Student: The target is a Helitron_like_N domain-containing protein from Spirurina, possibly one domain of it: MPTFYVMNPPDLRDASARARLNELIYRLEHTEYSIGRVSTNFWLWEYQRFLNDFPNITYTTGFYDQKNLYDFFSQFDYQQYRPHVKMSANSSNGEPCIQAFTFQTSFYGLDSWDKRQVCF

The starting nanobody, numbered sequentially, is: QVQLQESGGGLVQAGGSLRLSCTYSGQIPSDANVGWFRQAPGKERETVATISLRKGTTQYADAVKGRFTISRDNAKDTVYLEMNSLKPEDTAVYYCASYYNSIFEPLTYNWGQGTQVTVSS

The predicted pose of the binder on its target:
Amino acid sequence: MPTFYVMNPPDLRDASARARLNELIYRLEHTEYSIGRVSTNFWLWEYQRFLNDFPNITYTTGFYDQKNLYDFFSQFDYQQYRPHVKMSANSSNGEPCIQAFTFQTSFYGLDSWDKRQVCF
Amino acid sequence: QVQLQESGGGLVQAGGSLRLSCTYSGQIPSDANVGWFRQAPGKERETVATISLRKGTTQYADAVKGRFTISRDNAKDTVYLEMNSLKPEDTAVYYCASYYNSIFEPLTYNWGQGTQVTVSS
């Protein structure tokens, strides 16, 4: 299963940056030979599900909210995603800094896949 | 087109109770949220309580904790707000709204028309 590395991602507090990332994955899913959405594993979509499972009164100001991201990664069902996200331990305002992450999506008929890197 | 309709508002004495209903129609995602919001004259609209339609997880504003209870009946496409120990400061127009926490698009609410709640001293 191909693993894609996103290095130096844009600031994910910016909704347009998140939308561009989502569009990138959409384009990968719609390339020739893509297996499609069923093969895609992406922590940010699971984080969206977590937010909707545990409603947050101030969602738009709380995407990088220290509690929301740390709560997400501490949940039994979601802790498996923590190794796929590199976050800074140092934030002067208490917000995490996401420095890199991975996602997976699959394709038909490929003989071998190495890890992939995606730059924004 | 999602439509939400509030009912159950009215005039009640302080210390009394009231039950609001929010019935929704149209295509709401099964994992959407519904919330009760309120707006008093001259104030900004504020969140009162929210509930996840899929999980039933709830959140409450501090001012209403212990007095208000939000609940859902997915079979009837209805969300309720049980308001107990009402105070004059609870006087407002109460709105229900549905929303989905998308991290890829700005948050958008589907608002009801509102129902007046007046608490007399």

Tutor: All structures and effects here come from comparing computed models, not from measurements.

Student: What does Y100T/I103V do in the binder's CDR3?

Tutor: It is predicted to weaken binding. Originally, Y100 rests against target Q48 and N52, while I103 packs against target L44, Q48 and F63 and makes backbone hydrogen bonds to target R18 and Q48. The variant has no reliable pose. Both replacements are smaller, so lost packing is plausible, but their effects can't be separated.

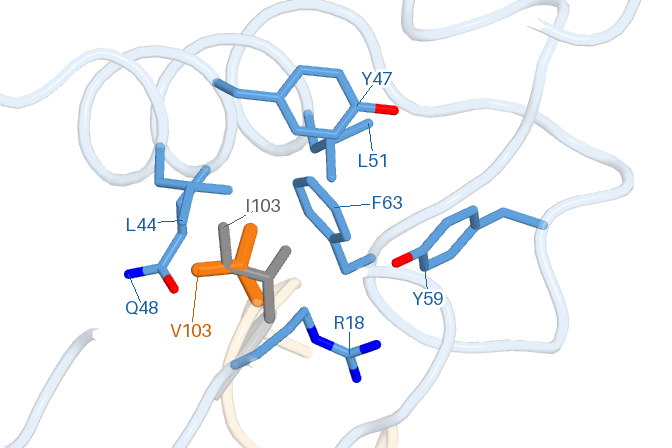
I103V near target L44, Q48 and F63, with the old side chain gray, the new one orange and target residues blue. These views use one predicted model apiece and draw its polar contacts as dashes; a bond that most other predictions lack is treated as absent in the text.

Student: What about P29Y/K55R/N101L?

Tutor: Predicted binding strengthens, and this becomes the template. In CDR2, R55 adds a salt bridge to target D53, which K55 only packed against. L101 keeps the backbone hydrogen bond to target N52 and packs against target L51 in place of Y59. Neither residue at CDR1 position 29 touches the target consistently. The charge pairing and hydrophobic contact may both help, though neither is isolated.

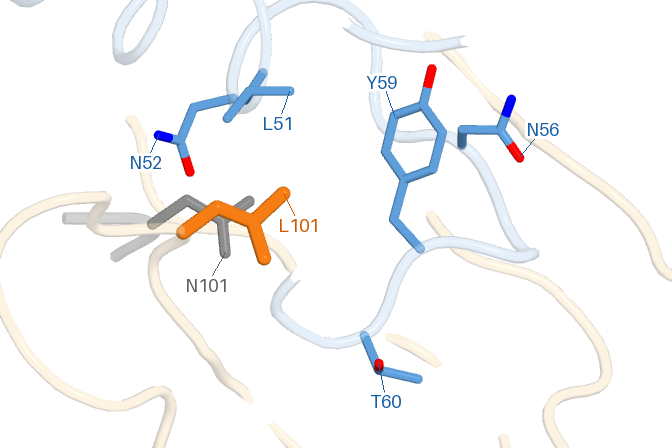
N101L beside target L51, N52 and Y59.

Student: And T50L, in CDR2?

Tutor: This mutation is predicted to strengthen binding, so it is carried forward. T50 only grazes target P55 in the template, whereas leucine lies against target P55, N56 and I57. The longer, nonpolar side chain probably covers this loop better. Binder Q59 also shifts its hydrogen bonding from target P55 to N56 and I57.

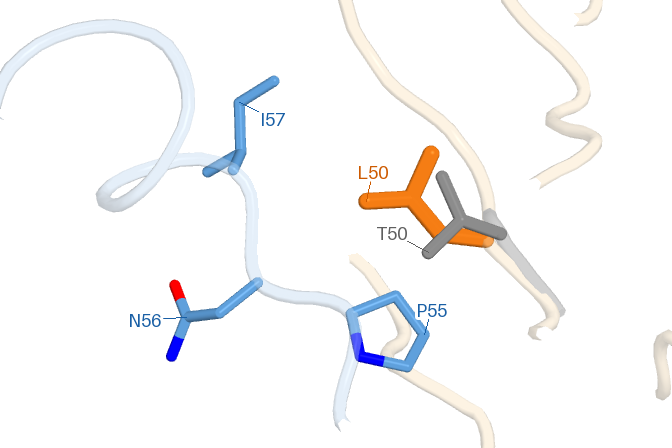
T50L beside target P55, N56 and I57.

Student: How does L101N/F104E fare?

Tutor: Stronger binding is predicted, and both mutations join the template. The restored N101 still touches target L51, trades target Y59 and T60 for F63, and adds a second hydrogen bond to target N52. F104 packed against target R18, A19 and N22; glutamate keeps the last two and hydrogen-bonds to N22. Polar groups may suit these target asparagines, but the gain belongs to the pair.

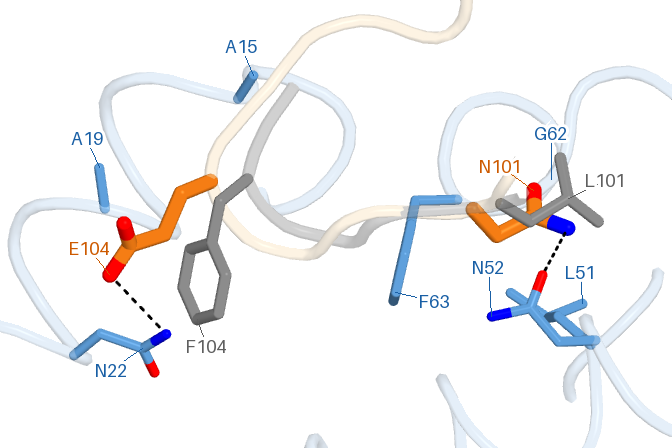
L101N/F104E with target A19, N22, L51, N52 and F63.

Student: What happens with S52F in CDR2?

Tutor: Predicted binding weakens sharply. Binder S52 hydrogen-bonds to the backbone of target N52 and sits against target D53. Phenylalanine has no hydroxyl for that bond and probably needs too much room, although the model finds no dependable placement to confirm this.

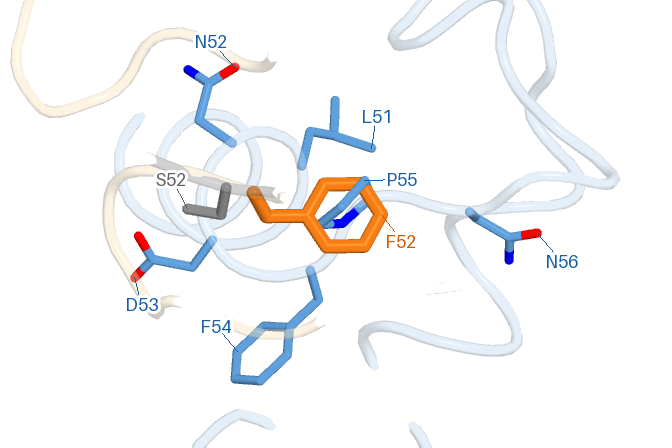
S52F laid onto the template's pose, near target N52, D53 and P55.

Student: And L107R, in CDR3?

Tutor: It is expected to weaken binding greatly. L107 packs against target T61, and with arginine the binder docks uncertainly. A long, charged side chain may be a poor substitute for that compact nonpolar contact.

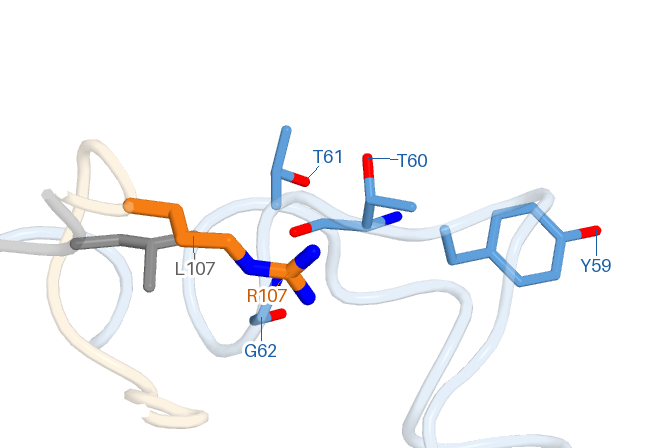
L107R overlaid on the template's pose, near target T60 and T61.

Student: What does E104D do?

Tutor: The prediction is for much weaker binding. Aspartate keeps the charge and the hydrogen bond to target N22, but loses the packing against target A19 and N22. Binder N101 also loses target F63, and binder I103 loses target W45. Being one methylene shorter, aspartate may shift the loop as it reaches its partner.

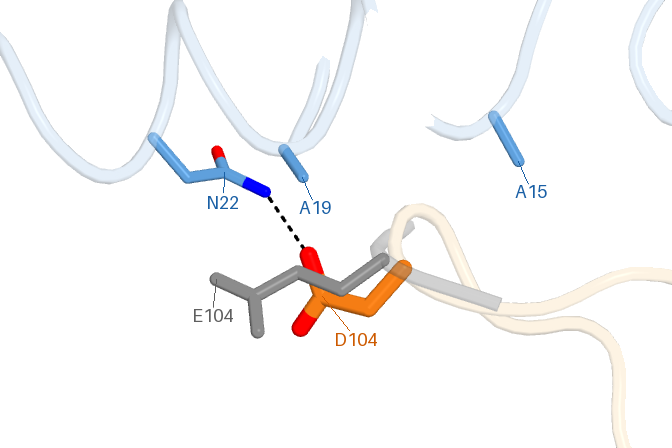
E104D beside target A15, A19 and N22.

Student: What about N33H/N101G?

Tutor: Together they are predicted to weaken binding severely, leaving no trustworthy pose. N33, in CDR1, sits against target N52 and P55, where histidine could be too bulky. Glycine removes the side chain with which N101 touches target L51 and F63, and may loosen CDR3. Either could be responsible.

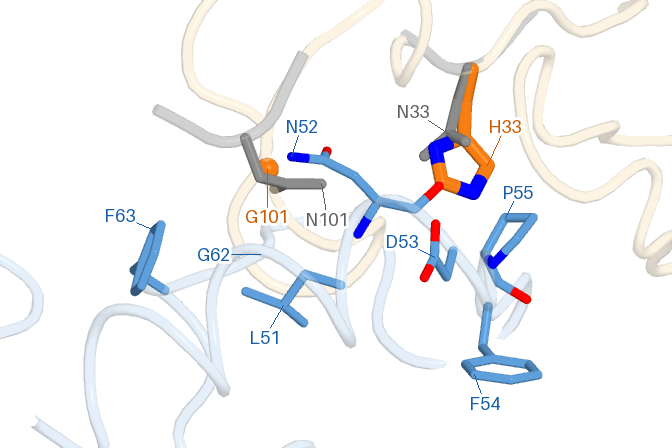
N33H/N101G laid onto the template's pose, near target L51, N52, P55 and F63.

Student: And I51S, in CDR2?

Tutor: Modelled binding is far weaker, with no settled pose. I51 only brushes target P55, so contacts don't explain this. Isoleucine here usually points into the nanobody's core, and may support the loop.

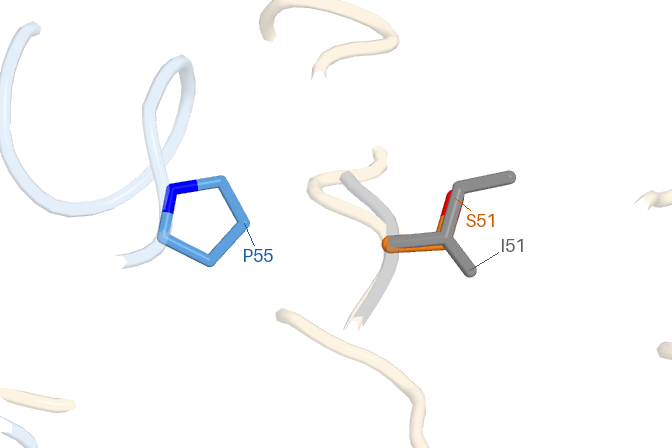
I51S overlaid on the template's pose, near target P55.

Student: How does I103H compare?

Tutor: It is predicted to weaken binding drastically. I103 nestles among target R18, L44, W45, Q48 and F63, while the histidine variant can't be placed reliably. This largely hydrophobic pocket probably suits a branched aliphatic side chain better than a flat, polar ring.

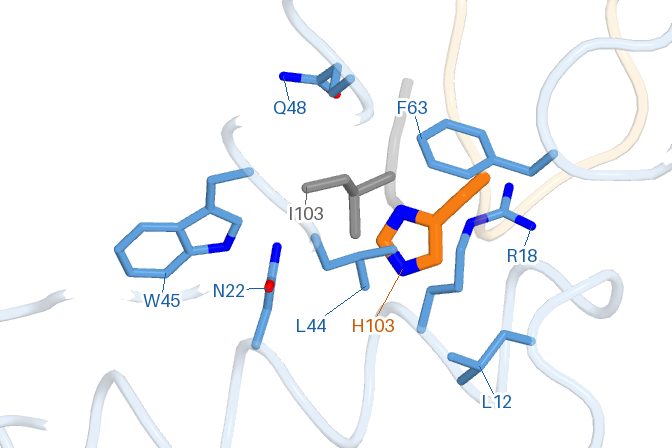
I103H laid onto the template's pose, among target R18, L44, W45, Q48 and F63.

Student: What about Y100L?

Tutor: Predicted binding again weakens greatly, and the pose becomes uncertain. Y100 packs against target N52, and leucine may not replace the ring's broad face. That fits the earlier variant containing threonine, though one contact hardly explains so large a loss.

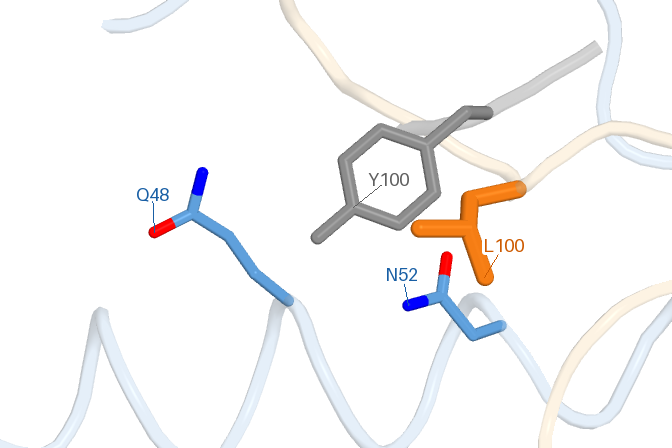
Y100L beside target Q48 and N52.

Student: And S52R/Y99H/S102G?

Tutor: Much weaker binding is predicted, with no credible pose. Arginine removes the serine hydroxyl facing the backbone of target N52 and may crowd the site. In CDR3, Y99 scarcely reaches target P55, while S102 makes a backbone hydrogen bond to target R18. Glycine could keep that bond but adds flexibility. No single mutation can be blamed.

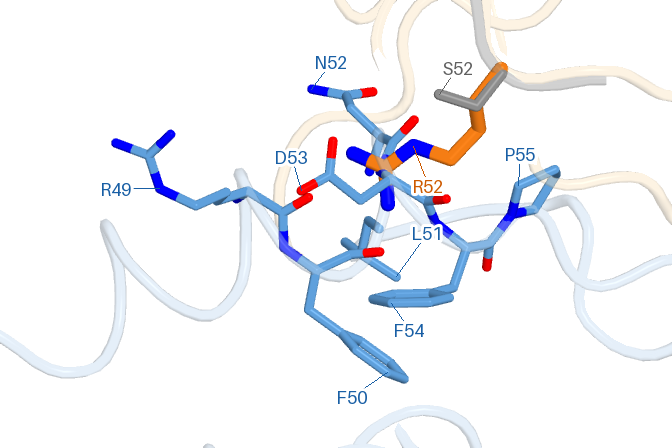
S52R overlaid on the template's pose, near target N52, D53 and F54.

Student: What does N33V do?

Tutor: It is predicted to strengthen binding and enters the template. Both residues pack against target N52 and P55, so the contacts don't show why. Binder N33 makes no hydrogen bond to the target by this stage, and nonpolar valine may sit more comfortably against proline.

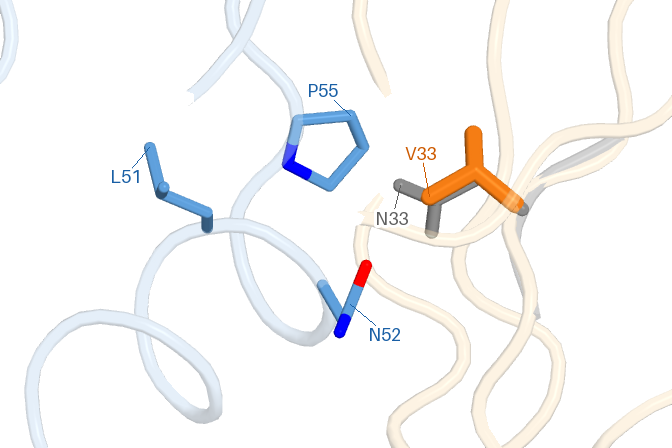
N33V beside target L51, N52 and P55.

Student: What about S52K/R55K/L107Q?

Tutor: The combination is expected to weaken binding markedly, and yields no reliable pose. It replaces the serine bonded to target N52, the arginine lying against target D53 and F54, and the leucine touching target T61. Earlier losses make binder positions 52 and 107 suspects, but the shares are unknown.

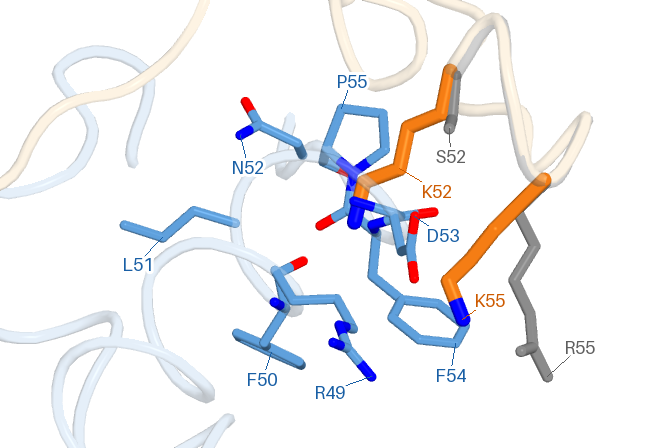
S52K/R55K laid onto the template's pose, near target N52, D53 and F54.

Student: And L50T?

Tutor: This reversion is predicted to weaken binding. Threonine keeps target P55 but no longer reaches target I57, and binder L107 loses target T61. New contacts from binder T47 and Q59 to target I57 apparently don't compensate, supporting leucine's hydrophobic reach.

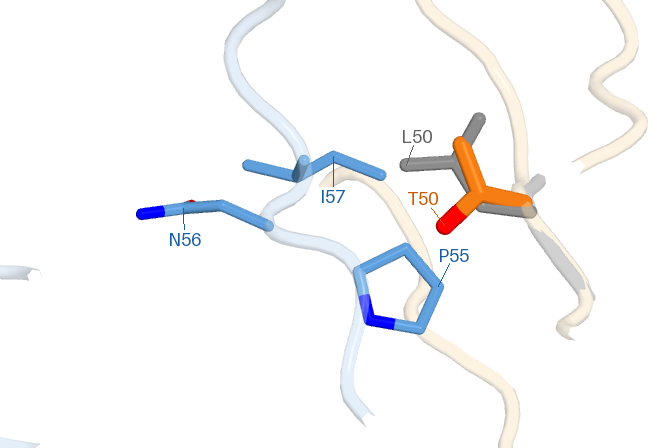
L50T beside target P55, N56 and I57.

Student: Which design is best overall?

Tutor: The one carrying P29Y/N33V/T50L/K55R/F104E, which has a confidently modelled interface and is predicted to bind far more strongly than the start: QVQLQESGGGLVQAGGSLRLSCTYSGQIYSDAVVGWFRQAPGKERETVALISLRRGTTQYADAVKGRFTISRDNAKDTVYLEMNSLKPEDTAVYYCASYYNSIEEPLTYNWGQGTQVTVSS

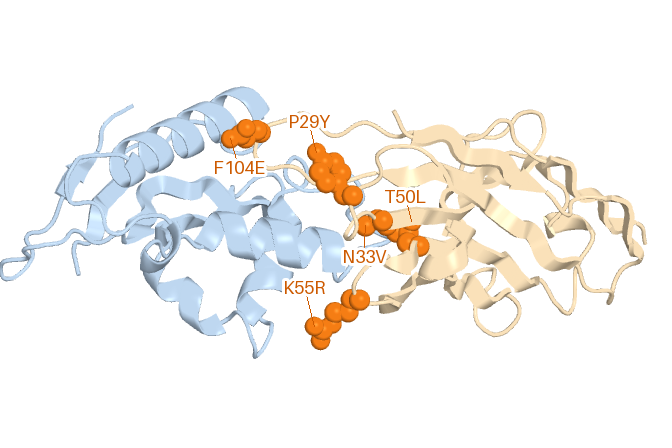
The final complex, with the target pale blue, the binder pale orange and side chains differing from the start as orange spheres.

Student: So what does this target want from a binder?

Tutor: The predictions favor isoleucine at binder 103, in the pocket around target L44, W45 and F63, and nonpolar V33 and L50 against target P55, with the leucine reaching I57. Around target N52, they favor a small hydroxyl at binder 52 and tyrosine at 100. Binder E104 both packs against and hydrogen-bonds to target N22, and binder L107 covers target T61. Binder N101 and the arginines at 54 and 55, beside target D53, also contribute contacts, though their individual value is untested.

The models argue against bulk at binder 52, a polar ring at 103, leucine at 100, a shorter acid at 104, arginine at 107 and serine in place of I51.